Target, a type II toxin-antitoxin system RelE/ParE family toxin from unclassified Ottowia (possibly one domain of it): MNSYRVSLAPEAQDDLERLFDFALDAGDEAFAHRVIDTLETAFQLLRTLPYSCRKAANGALGPLWRELVIPVGSTGYVALFRIVPPEHVQILALRHQRESDYR

Starting design, a 76-residue minibinder: SVDETIKELEEQGAKLLIRYDSEKGNILLFLLGDQAIILEFKDGELQILGLEKVKTEEDLEKIKEKVEKRFEEITQ

Computed backbone of the complex, before any changes:
Amino acid sequence: MNSYRVSLAPEAQDDLERLFDFALDAGDEAFAHRVIDTLETAFQLLRTLPYSCRKAANGALGPLWRELVIPVGSTGYVALFRIVPPEHVQILALRHQRESDYR
Amino acid sequence: SVDETIKELEEQGAKLLIRYDSEKGNILLFLLGDQAIILEFKDGELQILGLEKVKTEEDLEKIKEKVEKRFEEITQ
């Protein structure tokens, strides 16, 4: 099995900073660090299993566009990524999952 | 596949602690360093059920209880 290099596109880097700041404001430093640690752990899964993640937009963007839902406590985050053959995963956006939480 | 996932994560240093299999899906618990990773496979797709830092043996026992509860929910 291939091991993939995982990188964050500039927009995803901006998203990561925004999500850290939001977590810090909503909680404390410990919570914000927990969010970052959890996201980093989830990104490690993309090094081995990017094709096991669901297709973005129910496949409307083709088989290389995927998303990963990353739970943290009672909430979660979504990473949108693209598989760039042969060995690269590029994370394109990160967002909070609040739209998915509508009941 | 579930078997491929286990093999690949073990190659990265993860230790499989729990594997529950059913016709409705599979649940796996891995420990990678101090990170507990709870995965569900359903319909061929991977979902993360939890990512938790393990500082004590009590933390790990609580995580194992969550995994058992989730599996019971899937099989009921």

The site combined a helical face of the target, including T38, T41, A42, L45, T48, L49 and S52, with nearby R54, L68 and P71. The binder met it with T5 and Q12 of helix 1, Q35 and I37 of strand 3, and E45, L46, I48 and L51 of strand 4. All structures and binding changes described here were computed, and none was observed experimentally.

Each candidate was compared with its parent, the best design up to that point.

## Candidate 1: L39→G

The predicted outcome of L39→G was a large loss of binding. The binder's L39, on strand 3, had only grazed target L45, yet with glycine the complex could not be modelled reliably. Glycine removes a hydrophobic side chain and favors strands poorly, so the damage may have been to the binder's own fold.

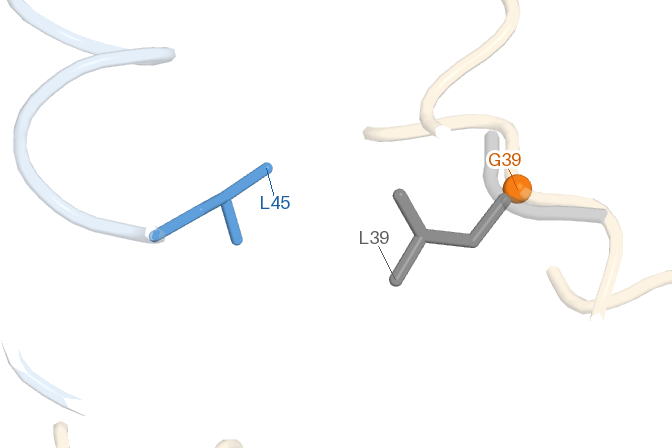
L39→G near target L45, with the variant laid onto the earlier pose, the old side chain in gray, the new in orange and target residues in blue. The close-ups each come from a single predicted structure, whose polar contacts are dashed; the discussion ignores those that don't recur across predictions.

## Candidate 2: K53→Q

When K53→Q was introduced into the parent, predicted binding held steady. Neither lysine nor glutamine at this strand 4 position kept a consistent contact with the target, which suggested that the positive charge contributed little. The parent was retained.

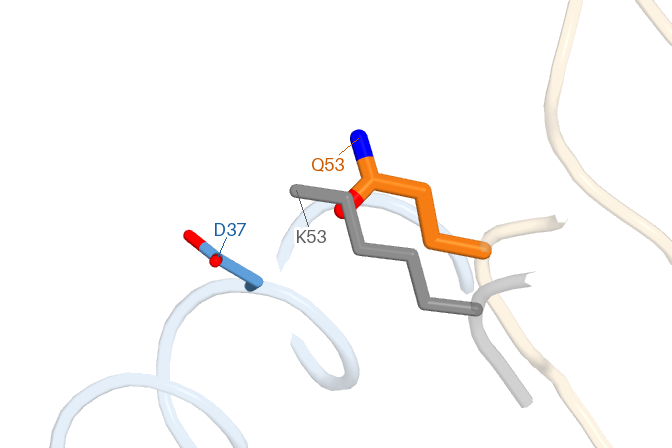
K53→Q, shown with target D37.

## Candidate 3: E8→Q

The E8→Q variant was predicted to bind better than the parent. On the binder's helix 1, glutamate had only skimmed target T48, whereas glutamine rested against it. The two are nearly the same shape, but a neutral amide costs less to shield from water, which may have allowed the closer fit. This candidate became the parent.

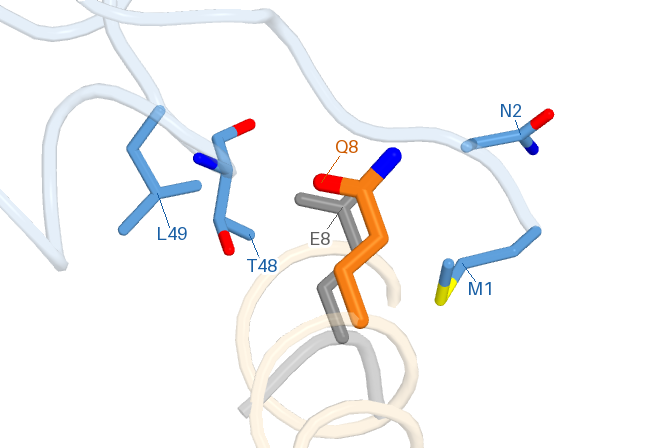
E8→Q, shown with target M1, N2, T48 and L49.

## Candidate 4: Q12→Y

With Q12→Y, engagement of the target was expected to be impaired. The parent's Q12, one helical turn beyond position 8, lay at the fringe of target S3, R47 and T48. Tyrosine hydrogen-bonded to target Q44 and leaned against Q44 and R47. These added contacts did not explain the loss, though the ring may have been too bulky for this polar edge.

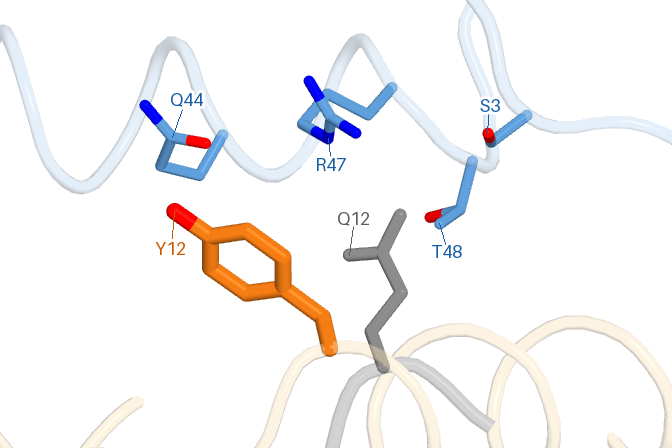
Q12→Y, shown with target S3, Q44, R47 and T48.

## Candidate 5: Q8→F

In this binder, Q8→F reduced predicted binding. Phenylalanine kept the contact with target T48 and reached target M1, but on strand 3 the binder's Q35 lost target T41 and its I37 lost target L45. The ring may have wedged the partners apart slightly.

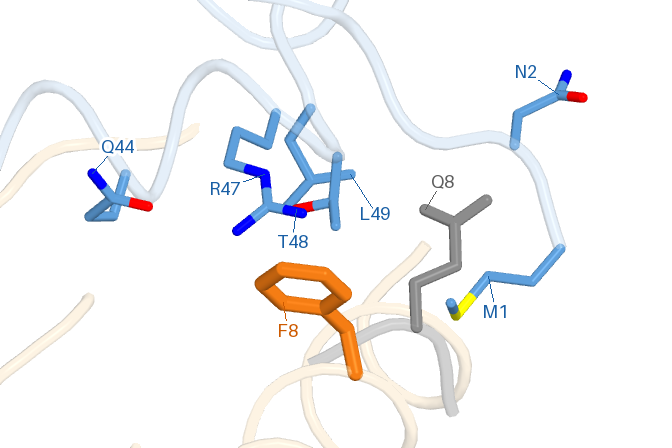
Q8→F, shown with target M1, N2, Q44, R47, T48 and L49.

## Candidate 6: L32→M

L32→M left the design about as good a binder in the model. Leucine and methionine at this strand 2 position each made only glancing contact with target Q44. A more flexible hydrophobic side chain apparently had little to gain so far out, and it was not carried forward.

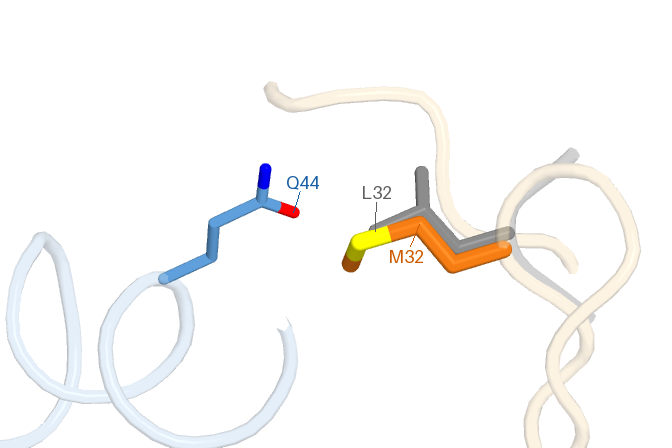
L32→M, shown with target Q44.

## Candidate 7: L9→F

The computed result of L9→F was a loss of binding. The binder's L9, on helix 1, sat against target T48 and L49. Phenylalanine kept those contacts and added target L45, so the contacts alone did not account for the decline. The space may have suited an aliphatic side chain better than a large, rigid ring.

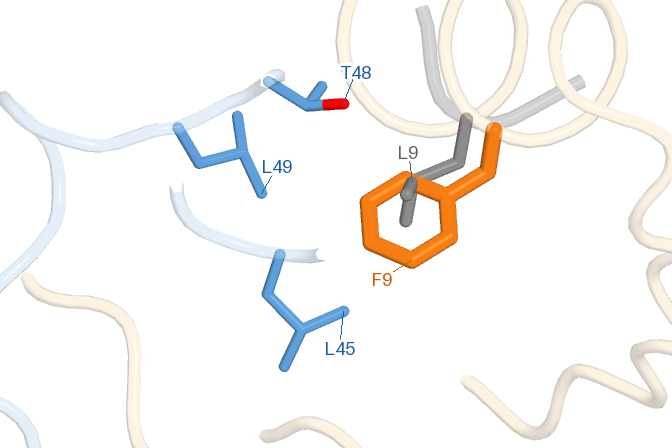
L9→F, shown with target L45, T48 and L49.

## Candidate 8: L51→F

When L51→F was introduced, modelled binding stayed about the same. On the binder's strand 4, leucine covered target T38 and A42, and phenylalanine extended this to T41 and I70. Elsewhere, binder T5 lost its contact with target L49, so gain and loss may have cancelled. The parent kept its leucine.

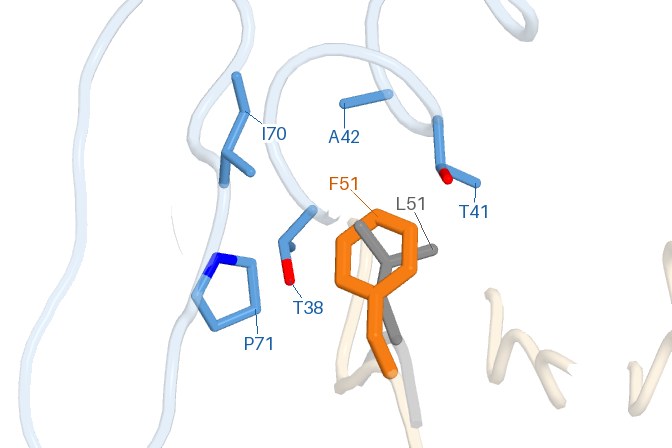
L51→F, shown with target T38, T41, A42, I70 and P71.

## Candidate 9: L9→I

The L9→I variant was predicted to bind about as well as the parent. Isoleucine held on to target L49 but gave up T48, while binder I48 gained a contact with target A42. Keeping leucine's size and hydrophobicity seemed to matter more than its exact branching. The substitution was not adopted.

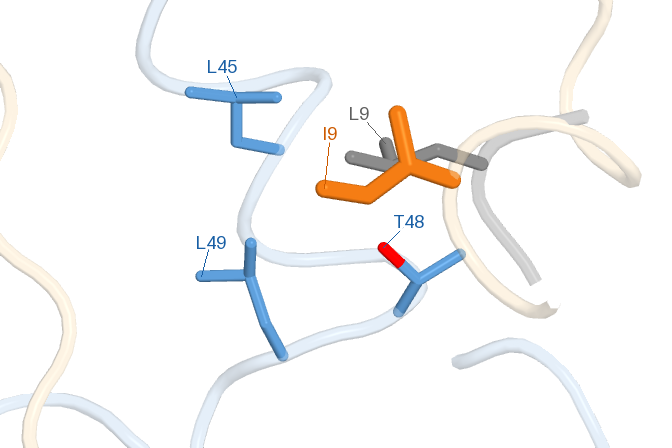
L9→I, shown with target L45, T48 and L49.

## Candidate 10: Q12→N

With Q12→N, engagement was expected to be preserved. The shorter amide replaced glutamine's marginal contacts with a hydrogen bond to target T48. An exposed hydrogen bond competes with water, which may be why it brought no clear benefit. Glutamine stayed in the parent.

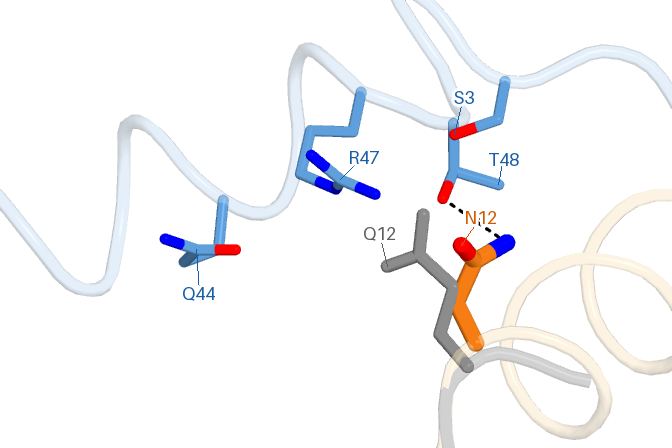
Q12→N, shown with target S3, Q44, R47 and T48.

## Candidate 11: L9→R

L9→R sharply reduced predicted binding. Where the binder's leucine had lain against target T48 and L49, arginine left the model without a dependable arrangement of the two proteins. A long, charged side chain was probably costly to bury against this largely nonpolar patch.

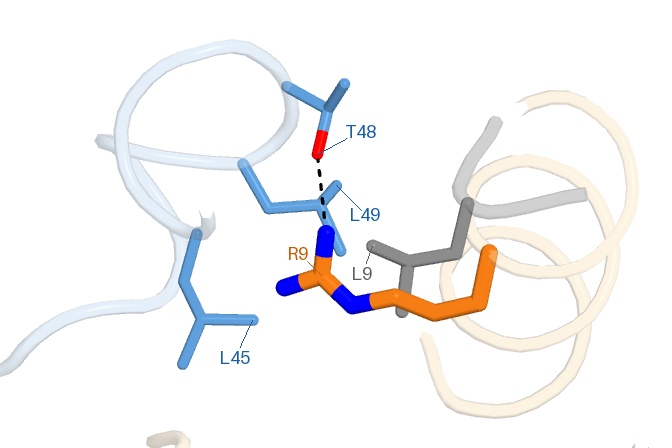
L9→R, shown with target L45, T48 and L49.

## Candidate 12: L46→Y

L46→Y made the design a weaker binder in the prediction. The binder's L46, on strand 4, touched target S52 and shared a backbone hydrogen bond with it. Tyrosine kept both interactions and also reached target L45, L49, C53 and L68. The wider contact did not explain the outcome, but crowding or a buried hydroxyl could have outweighed it.

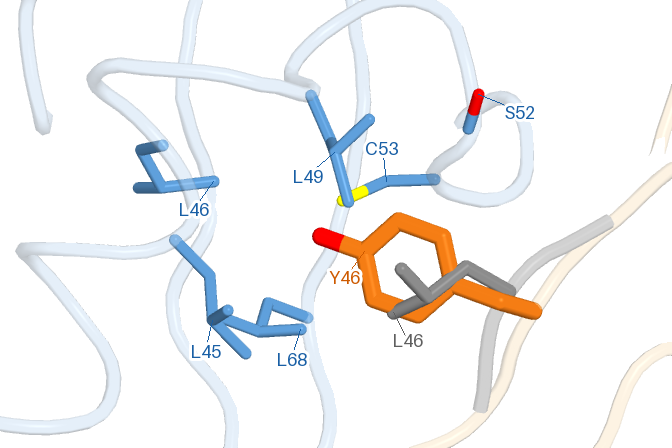
Binder L46→Y, shown with target L45, L46, L49, S52, C53 and L68.

## Candidate 13: Q8→I

The predicted outcome of Q8→I was a severe loss. The parent's glutamine had rested on target T48, but isoleucine gave no trustworthy model of the complex. Since phenylalanine had also fared badly and glutamate had trailed glutamine, the position appeared to prefer a flexible, polar, uncharged side chain. Isoleucine's branching next to the helix backbone may have made matters worse.

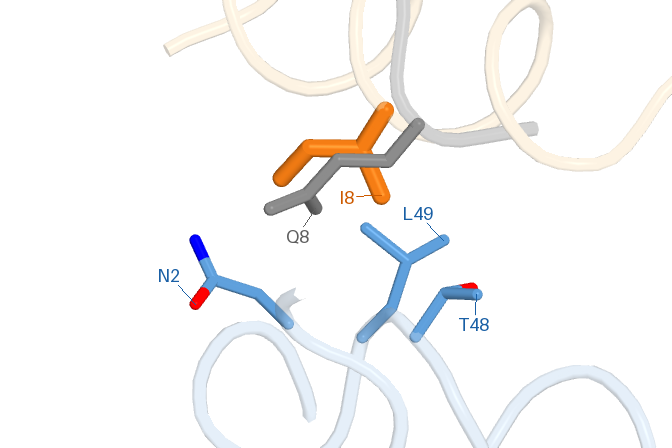
Q8→I, shown with target N2, T48 and L49.

## Candidate 14: L49→F

When L49→F was introduced into the parent, predicted binding improved greatly. The binder's L49, on strand 4, had only brushed target P71. Phenylalanine settled among target T41, A42, L68 and I70, between the helix and the neighboring strand, and its backbone hydrogen-bonded to that of target V69.

The whole pose shifted. Binder L46 gained contacts with target C53 and L68 and a backbone hydrogen bond to R54. Binder Q35 left target T41, and binder I37 and I48 left target L45. The ring probably anchored strand 4 in a hydrophobic groove where it could pair with the target's backbone, more than repaying the lost contacts. This candidate became the parent.

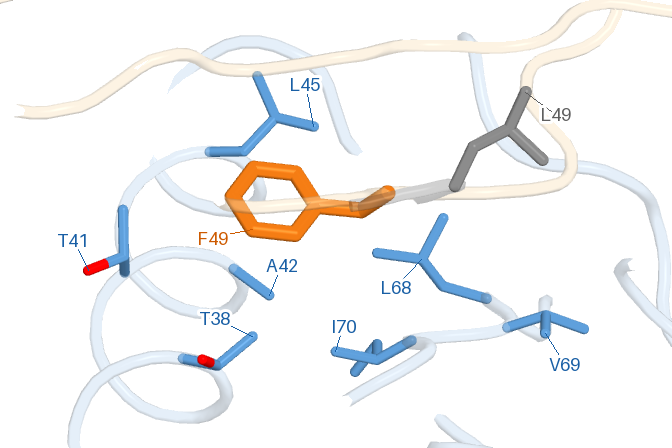
Binder L49→F, with the old binder laid onto the new pose, shown with target T38, T41, A42, L45, L68, V69 and I70.

## Candidate 15: I48→V

The I48→V variant was computed to be a worse binder than the parent. In the shifted pose, the binder's I48 on strand 4 lay against target V69, P71 and Y102. Valine, shorter by one carbon, no longer reached Y102. Binder Q47 gained a hydrogen bond to target R54, but this apparently did not make up for the lost hydrophobic contact.

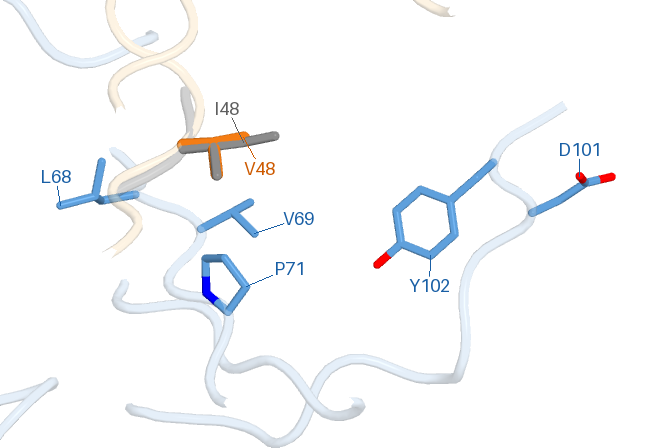
I48→V, shown with target L68, V69, P71, D101 and Y102.

## Candidate 16: G50→Q

With G50→Q, engagement of the target was expected to be enhanced. Both residues made only faint contact with target P71, so the contacts offered no explanation. Glutamine restricts the backbone more than glycine does and may have steadied the binder's strand 4 beside F49. This candidate became the parent.

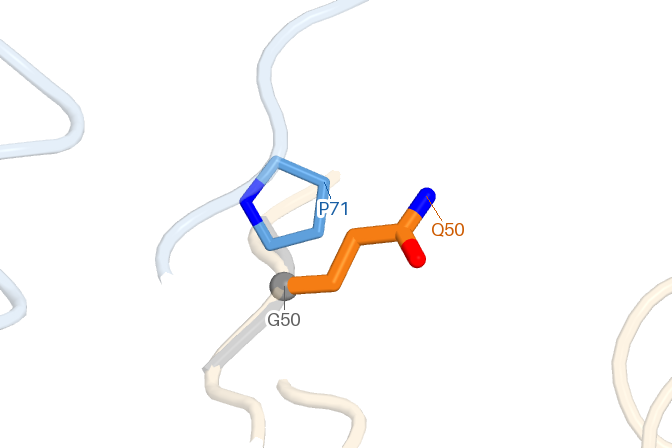
G50→Q, shown with target P71.

## Candidate 17: R70→S

R70→S did not appreciably alter predicted binding. The binder's R70, on helix 2, had just reached target Y102, and serine made no lasting contact. That slight touch seemed dispensable, and the parent was retained.

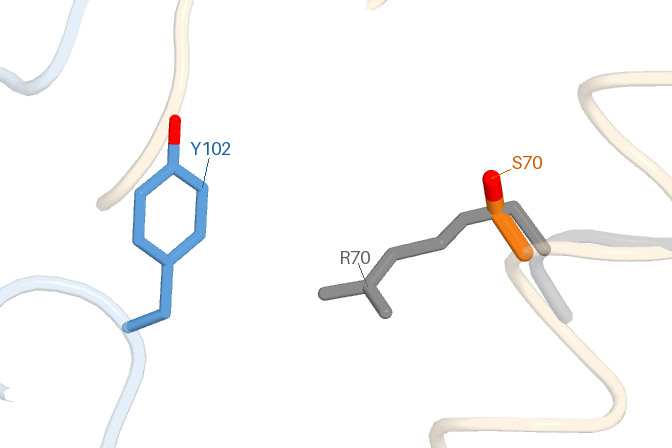
R70→S, shown with target Y102.

## The resulting design

The best design overall was candidate 16, carrying E8→Q/L49→F/G50→Q. It was predicted to bind far better than the starting design, and its interface was modelled with confidence.

Final sequence: SVDETIKQLEEQGAKLLIRYDSEKGNILLFLLGDQAIILEFKDGELQIFQLEKVKTEEDLEKIKEKVEKRFEEITQ

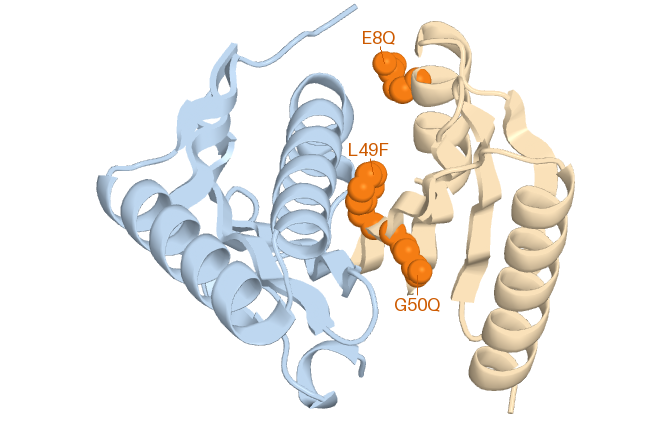
The final complex, with the target in pale blue, the binder in pale orange and side chains that differ from the start as orange spheres.

## What the target wanted

The predictions favored a binder whose strand 4 carried most of the interface. In the final model, binder L46 formed backbone hydrogen bonds with target S52 and R54, while binder Q47 and F49 did so with target V69. The aromatic ring of F49, nestled against target T41, A42, L45 and L68, accounted for the largest predicted gain.

Around that anchor, the binder did better with leucine than tyrosine at 46, isoleucine than valine at 48, and glutamine than glycine at 50. Position 51, over target T38 and T41, accepted leucine or phenylalanine, though that comparison preceded the shift in pose. At the ends of this stretch, binder E45 formed a salt bridge with target K55 and binder E52 with target R34, but neither was tested by substitution.

The binder's helix 1 supplied the other contacts, with T5 and Q8 against target L49, L9 against target L45, and hydrogen bonds from T5 to target S52 and from Q12 to target T48. Comparisons in the earlier pose favored glutamine at 8, leucine or isoleucine at 9, and glutamine or asparagine at 12.

The predictions argued against aromatic rings at binder positions 8, 9, 12 and 46, and most strongly against isoleucine at 8, arginine at 9 and glycine at 39. Peripheral substitutions at 32, 53 and 70 made little difference. Added bulk often brought more contacts without better predicted binding, and it paid off only at binder position 49, where the ring entered the groove and the strand paired more fully with the target.